# A minibinder against an NlpC/P60 domain

A tryptophan flanked by a leucine and an arginine marks the binding site on this NlpC/P60 domain-containing protein from Hyphomicrobiales. It belongs to a small hydrophobic patch on an otherwise arginine-rich surface, which faces a helical minibinder of 94 residues. The structures and binding outcomes here are all in silico predictions, not measurements.

Target sequence: MSPTLIVETARGWVGTPYRHLSATRGAGCDCLGLIRGVWAELYGALPEVPNYRADARDLRDLLAAAEARLQRAEMGAGVIVLFRLGAVPRHCGIMTSTTRFIHAQERIGVAEANLTEGWAKRVVGCFAFPEI

Starting binder: MSAKEKFLSAFDEGNLEKMLEILEELGIDEKKVKEYFEAVKGEPDEFEKKLLLIIVFAREGYMSKEEAEDYIDVHSENLKNNNKEEYLELLKAN

Modelled complex:
């Protein structure tokens, strides 16, 4: 899947309000819901991951599924990025460059933001969207 | 789930009411919580109140201050009036 297409797809979600457990472009999503929504637009279906839970807020299962099923990638445009808070992965987004990413945050919704030092030092994994 | 796991899950859900319920169940006085809400400049919105409750939780010993600092750090750009240092001061006070 081309980085340009992934980034353009993710940018179409910018302005989507934050809503827990949601993955609906323009109406509401949370951080994982953004990833799921972009995935569904790119592939026409949600990810097929046996242990993946759509309602999980603790992203340990998502990280494990990504490690098992996706290729790790260098940070850069079009990769999925996961972040820890404490020892636990709890946030995710889509990189638009080596220094910027799109993510959903409470109060803000989906926005493109700088990968500040605070976010950058908390990255626990980057993963490629798979080729067809 | 532990009290910490329930508390942080409620934070992720945006459920301020559940976070307050957990603090009450742990015996943390509503008056103390209100003092934190009043200690920051301006009126905290619901998100800022959640972050203040993270600080309360850490100061009561239910999570490490290092971990609470992670929450302040990653959310600092979205705080009103650029007040990251105010939250860090509350976390580390006396």
């Amino acid at each position: 899947m081309s980085p340009t297409l992934i980034v353009e797809t993710a940018r179409g979600w910018v302005g989507t309000p934050y809503r827990h457990l949601s993955a609906t472009r323009g109406a509401g999503c949370d951080c994982l819901g953004l990833i799921r929504g972009v995935w569904a637009e790119l592939y026409g279906a949600l990810p097929e991951v046996p242990n993946y839970r759509a309602d999980a807020r603790d992203l340990r299962d998502l990280l494990a599924a990504a490690e098992a099923r996706l290729q790790r990638a260098e940070m850069g445009a079009g990769v999925i990025v996961l972040f820890r808070l404490g020892a636990v992965p709890r946030h995710c987004g889509i990189m638009t460059s080596t220094t910027r990413f799109i993510h959903a945050q409470e109060r803000i919704g989906v926005a493109e933001a700088n990968l500040t030092e605070g976010w950058a030092k908390r990255v626990v994994g980057c993963f490629a969207f798979p080729e067809i | 789930m532990s009290a910490k796991e329930k508390f942080l899950s409620a934070f992720d859900e945006g459920n301020l009411e559940k976070m307050l319920e957990i603090l009450e169940e742990l015996g943390i006085d509503e008056k103390k919580v209100k003092e934190y809400f009043e200690a920051v400049k301006g009126e905290p919105d619901e998100f800022e109140k959640k972050l203040l409750l993270i600080i309360v939780f850490a100061r009561e010993g239910y999570m490490s201050k290092e971990e609470a600092e992670d929450y302040i750090d990653v959310h600092s750009e979205n705080l009103k009036n650029n007040n990251k240092e105010e939250y860090l001061e509350l976390l580390k006070a006396n």

Each design mutates the parent sequence, meaning the best binder so far, and replaces it only if predicted to bind better.

## Helix 5 and the edge of helix 1

We begin on binder helix 5 with E67T/Y71L. Glu67 rests against target Gly86, and Tyr71 against target Leu85. The predicted effect on binding is strongly negative. The complex has no reliable arrangement, so there are no new contacts to read, though both shorter side chains may cover this target loop poorly.

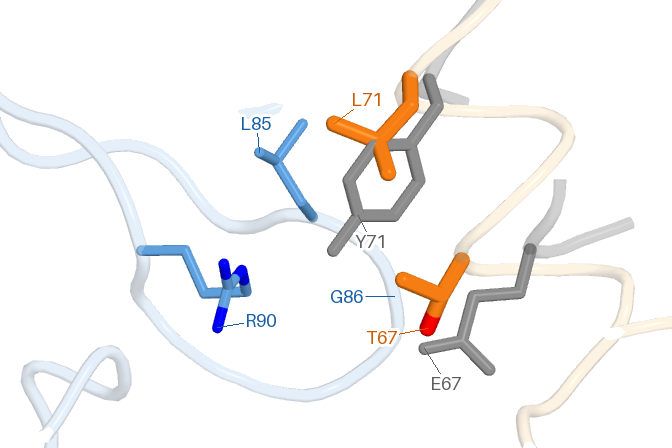
E67T/Y71L, with old side chains in gray, new ones in orange, and target Leu85, Gly86 and Arg90 in blue. These views use one predicted model apiece and draw its polar contacts as dashes; a bond that most other predictions lack is treated as absent in the text.

D70E/D73Y changes two acids. Asp70 forms salt bridges with target Arg84 and Arg122, touches Leu85 and hydrogen-bonds to the Gly86 backbone, while Asp73 pairs with target Lys121 and Arg122. The modelled interface is much worse than that of the parent sequence, again without a dependable placement. Lengthening one acid and removing the other plausibly spoils the match to this basic cluster.

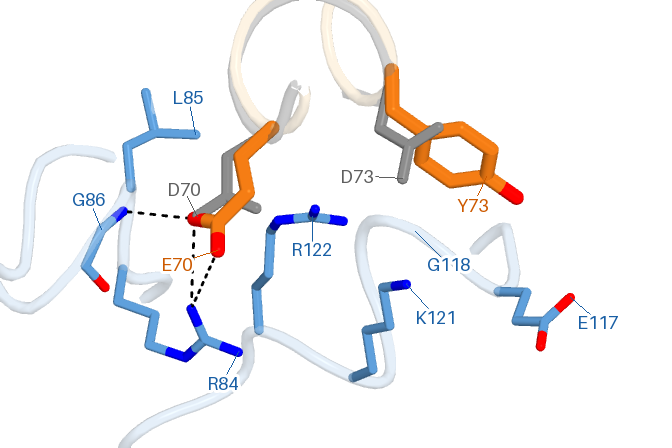
D70E/D73Y beside target Arg84, Leu85, Gly86, Lys121 and Arg122.

S9N/N78M spans helices 1 and 5. Ser9 only grazes target Arg57, while Asn78 hydrogen-bonds to target Gln105, touches Ile108 and makes a backbone hydrogen bond to Arg107. Predicted binding is stronger, and this becomes the parent sequence.

Asn9 now lies against target Arg57 and hydrogen-bonds to Arg90. Met78 gives up the Gln105 bond but keeps the other contacts, offering Ile108 a nonpolar neighbour. Binder Glu5 and Glu13 also gain salt bridges to target Arg60 and Arg57, respectively. Either mutation could account for the improvement.

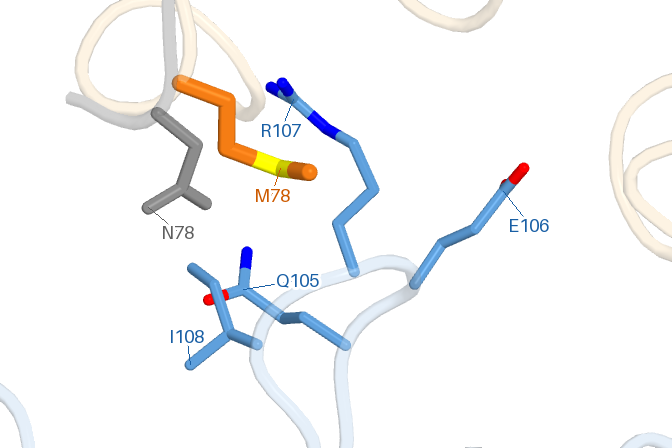
N78M beside target Gln105, Glu106, Arg107 and Ile108.

In E13F/D70E, the outgoing Glu13 touches target His20 and pairs with Arg57, while Asp70 bridges target Arg84 and Arg122. With these mutations, computed binding declines. Phe13 spreads over target His20, Leu21 and Asp55 through Arg57, but cannot form a salt bridge. Glu70 keeps its bridge to Arg84 and loses the one to Arg122, and binder Asn9 loses both its contacts. The added packing apparently fails to repay those polar losses.

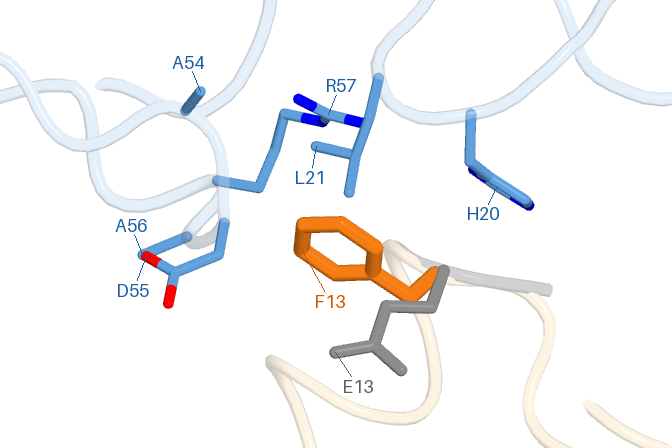
E13F beside target His20, Leu21, Asp55, Ala56 and Arg57.

## Around target Arg90 and Ile108

L8E/Y71M alters two neighbours of target Arg90. Leu8 brushes it, and Tyr71, in this parent sequence, hydrogen-bonds to it while lying on target Leu85. The pair is predicted to hinder binding severely. Glu8 gains a salt bridge to Arg90, but binder Asn9 and Asp12 lose their bonds to it, and binder Lys4 brings a like charge close. Met71 still touches Leu85 but lacks the hydroxyl. One new ion pair seems to come at the cost of a whole network.

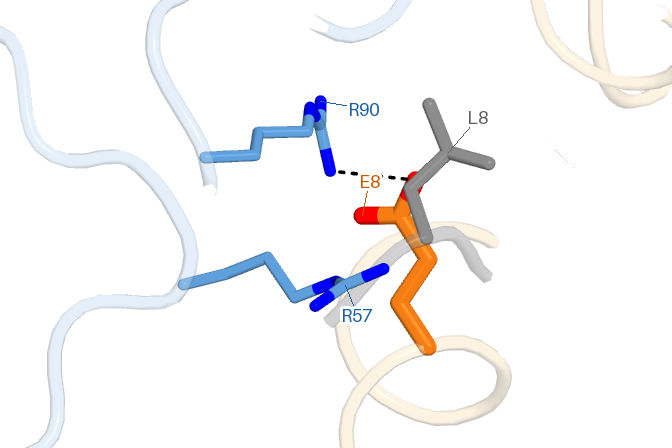
L8E beside target Arg57 and Arg90.

F11M/M78Y replaces Phe11, which scarcely reaches target Glu106, and Met78, which sits on target Ile108. The computed effect is strongly negative. Met11 remains marginal, and Tyr78 actually adds a hydrogen bond to target Gln105, so the local contacts do not explain the result. Helix 1 does lose bonds to target Arg60 and Arg90, perhaps because the binder seats differently.

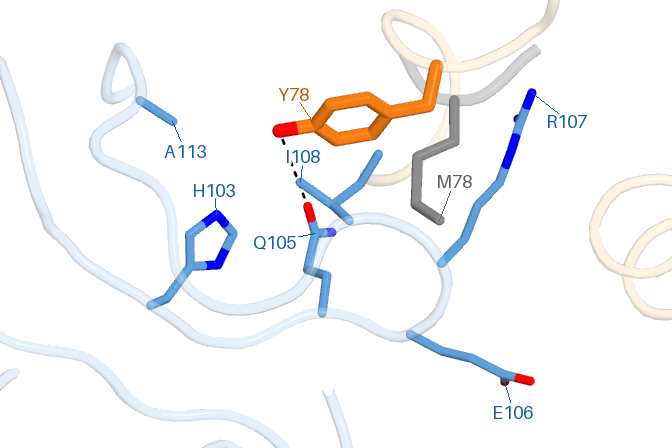
M78Y beside target His103, Gln105, Arg107 and Ile108.

N9D/Y71M changes two hydrogen-bond partners of target Arg90, with Asn9 also touching target Arg57 and Tyr71 touching target Leu85. The predicted interface is far poorer than the parent's, and no trustworthy pose emerges. Both designs containing Y71M fare badly, which suggests that the tyrosine matters, although neither isolates it.

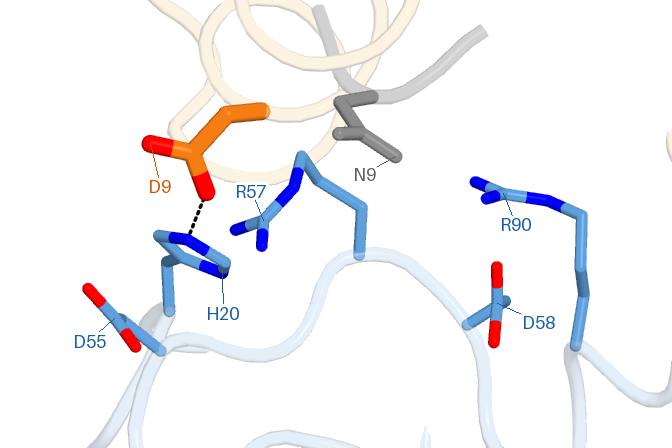
N9D beside target Asp55, Arg57, Asp58 and Arg90.

D12E/E13K alters the acids that pair with target Arg90 and Arg57, respectively. Modelled binding is weaker than for the parent sequence. Glu12 switches to Arg57, Lys13 keeps only the contact with target His20, and binder Glu5 moves from target Arg60 to Arg90, which loses its bond to binder Asn9. This reshuffling, or a positive charge near the arginines, may be responsible.

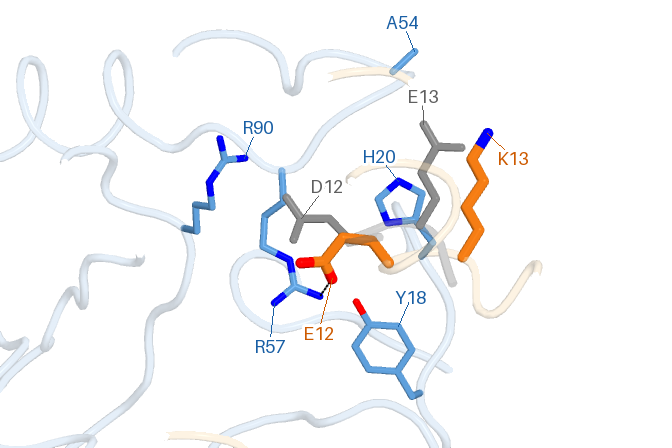
D12E/E13K beside target Tyr18, His20, Arg57 and Arg90.

## The tryptophan patch and helix 4

N9E/V74I replaces Asn9, between target Arg57 and Arg90, and Val74, which nestles against target Leu85, Trp119 and Arg122. Predicted binding falls sharply. Glu9 forms a salt bridge with Arg57 and Ile74 keeps all the valine's partners, although binder Glu5 loses target Arg60. The contacts hardly explain so large a drop; the extra methyl group may crowd the patch, or position 9 may disfavor an acid.

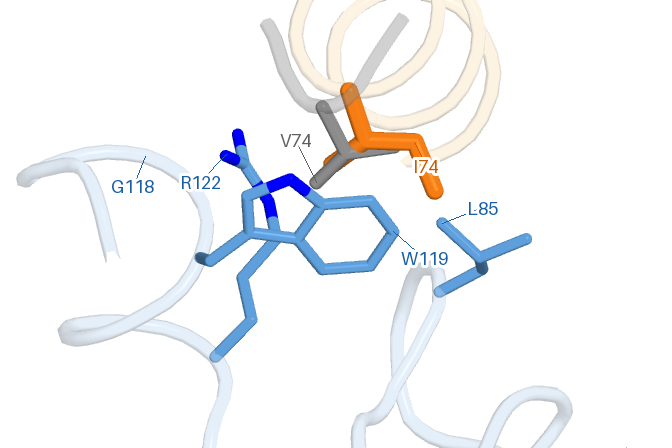
V74I beside target Leu85, Gly118, Trp119 and Arg122.

F47A/L91Y changes Phe47 on helix 4, in light contact with target Glu106 and Arg107, and Leu91 on helix 6, which has no consistent target contact. These mutations greatly hinder computed binding and leave the binder's placement uncertain. With so little direct contact at stake, I suspect a disturbance of the binder's own packing.

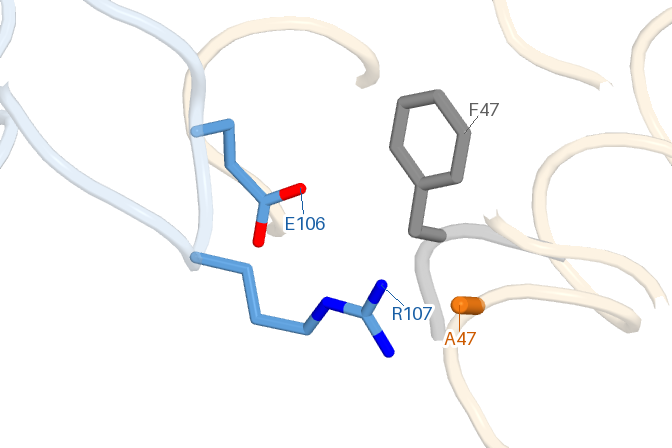
F47A beside target Glu106 and Arg107.

In K50Y/E77D, the original Lys50 forms a salt bridge with target Glu106, and Glu77 just reaches target Thr116. The expected effect on binding is strongly negative. Tyr50 leans on target Arg107, while Asp77 touches Thr116 and hydrogen-bonds to the target Gly118 backbone. The binder shifts, gaining contacts along helix 5 but losing those of its Glu5 and Asn9. The lysine's ion pair may help hold the original register.

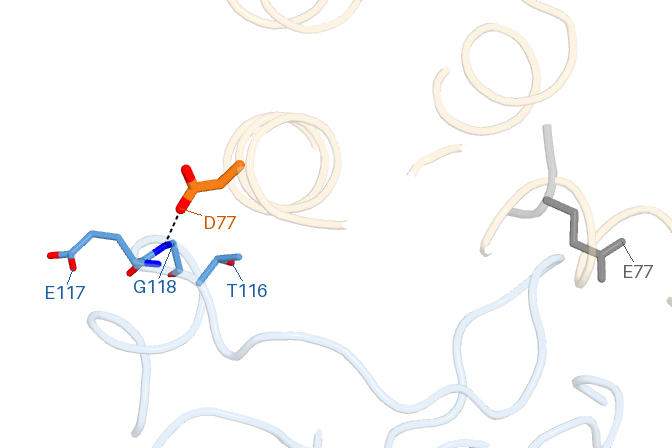
E77D beside target Thr116, Glu117 and Gly118, with the old binder superimposed on the new pose.

## Helix 1 against target His20 and Arg57

E5V/E13R removes the acids paired with target Arg60 and Arg57. The interface is predicted to be worse than the parent's. Val5 touches target Asp55 and Arg13 touches target His20, while binder Asn9 and Asp12 both lose their bonds to target Arg90. A more positive helix probably suits this basic surface less well.

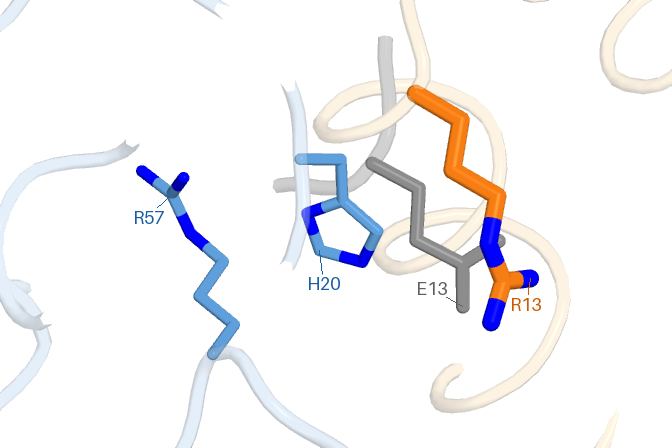
E13R beside target His20 and Arg57.

D12L/E13S also removes two acids, the partners of target Arg90 and Arg57. Computed binding is stronger, and both mutations are carried forward. Leu12 lies against both arginines and makes a backbone hydrogen bond to target Tyr18, while Ser13 retains target His20.

The gain comes despite the further loss of the bonds from binder Glu5 to Arg60 and binder Asn9 to Arg90. Arginine offers an aliphatic stem and a flat face as well as a charge, and leucine may exploit these, though the small serine could share the credit.

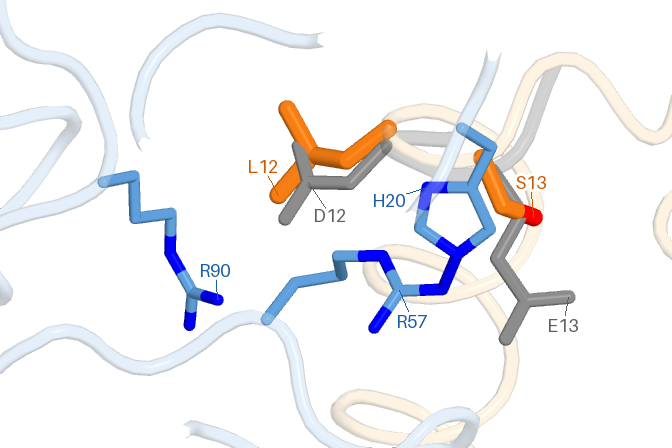
D12L/E13S beside target His20, Arg57 and Arg90.

## Along helices 5 and 1

E67D/D70L shortens the residue on target Gly86 and replaces the aspartate bridging target Arg84 and Arg122. Introduced into the new parent sequence, it makes predicted binding decline steeply, with no reliable pose. Leucine resembles aspartate in shape but cannot make its salt bridges, which is a likely cause.

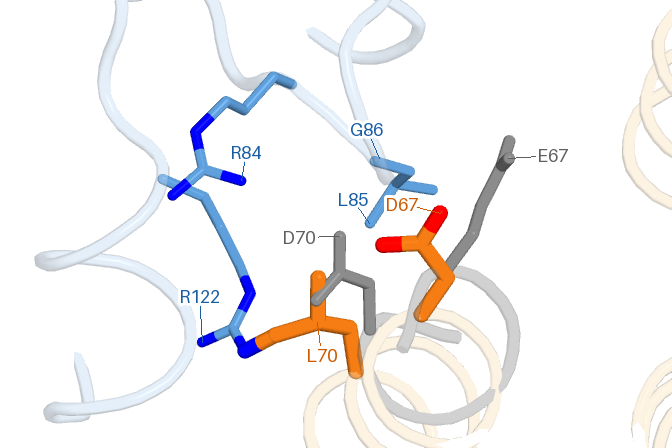
E67D/D70L beside target Arg84, Leu85, Gly86 and Arg122.

L12D/M78Y replaces the leucine on target Arg57 and Arg90 and the methionine now touching target Gln105 and Ile108. The combination is modelled to hinder binding badly. Asp12 recovers its Arg90 salt bridge but loses the backbone bond to target Tyr18, while Tyr78 keeps the methionine's partners. Both designs with Tyr78 drop far, so the rigid ring may fit poorly, though it is never tested alone.

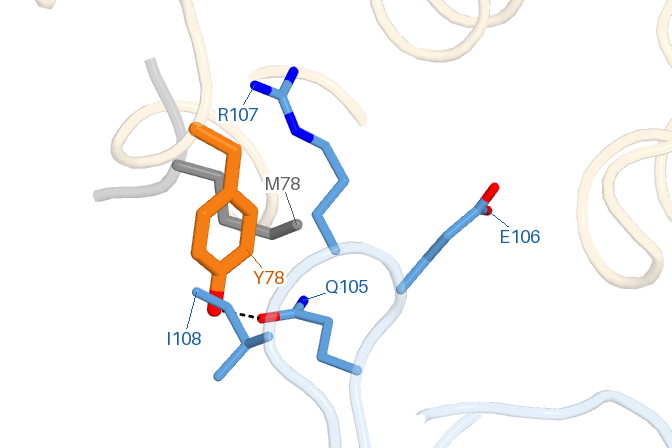
M78Y beside target Gln105, Glu106, Arg107 and Ile108.

L12E/S13E puts acids in place of the leucine on target Arg57 and Arg90 and the serine on target His20. Predicted binding is weaker than for the parent sequence. Glu12 keeps the backbone bond to target Tyr18 but leaves both arginines, and Glu13 touches only His20. Neither forms a salt bridge, so packing seems to be lost with little in return.

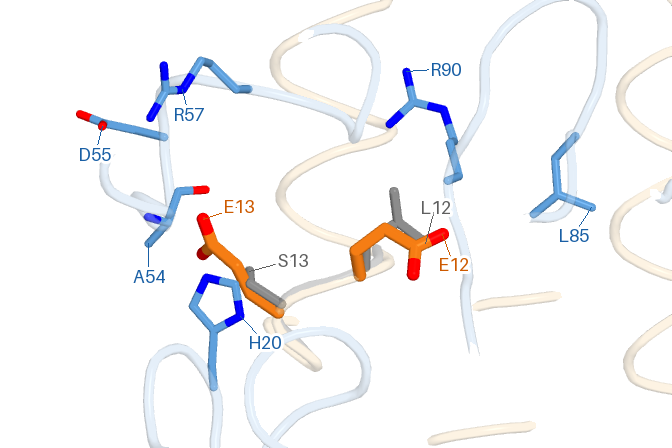
L12E/S13E beside target His20, Asp55, Arg57 and Arg90.

## The whole interface

The best design is S9N/D12L/E13S/N78M, predicted to bind far better than the start, with a confidently modelled interface.

Final binder: MSAKEKFLNAFLSGNLEKMLEILEELGIDEKKVKEYFEAVKGEPDEFEKKLLLIIVFAREGYMSKEEAEDYIDVHSEMLKNNNKEEYLELLKAN

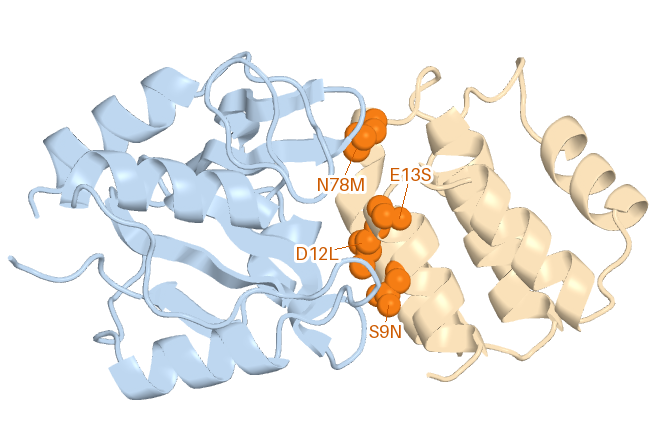
The final complex, with the target in pale blue, the binder in pale orange and side chains that differ from the start as orange spheres.

Because mutations come in pairs, preferences at single positions remain inferences. On binder helix 5, the predictions favor aspartates at 70 and 73 facing target Arg84, Lys121 and Arg122. They also favor a compact Val74 on target Leu85 and Trp119, Tyr71 linking target Leu85 and Arg90, and a flexible, nonpolar Met78 on target Ile108. Alongside, binder Asp45 and Lys50 pair with target Arg107 and Glu106, with binder Phe47 retained nearby.

On helix 1, they favor neutral side chains at three positions: Asn9 against target Asp55 through Arg57, Leu12 across target Arg57 and Arg90, and a small Ser13 by target His20. Binder Glu5 supplies the salt bridge to Arg90.

The predictions argue against positive charge at binder position 13, tyrosine at 78, and replacing Asp70 or Tyr71. They also argue against adding acids simply because the target is basic, since every design that introduces one at 8, 9 or 12 fares worse.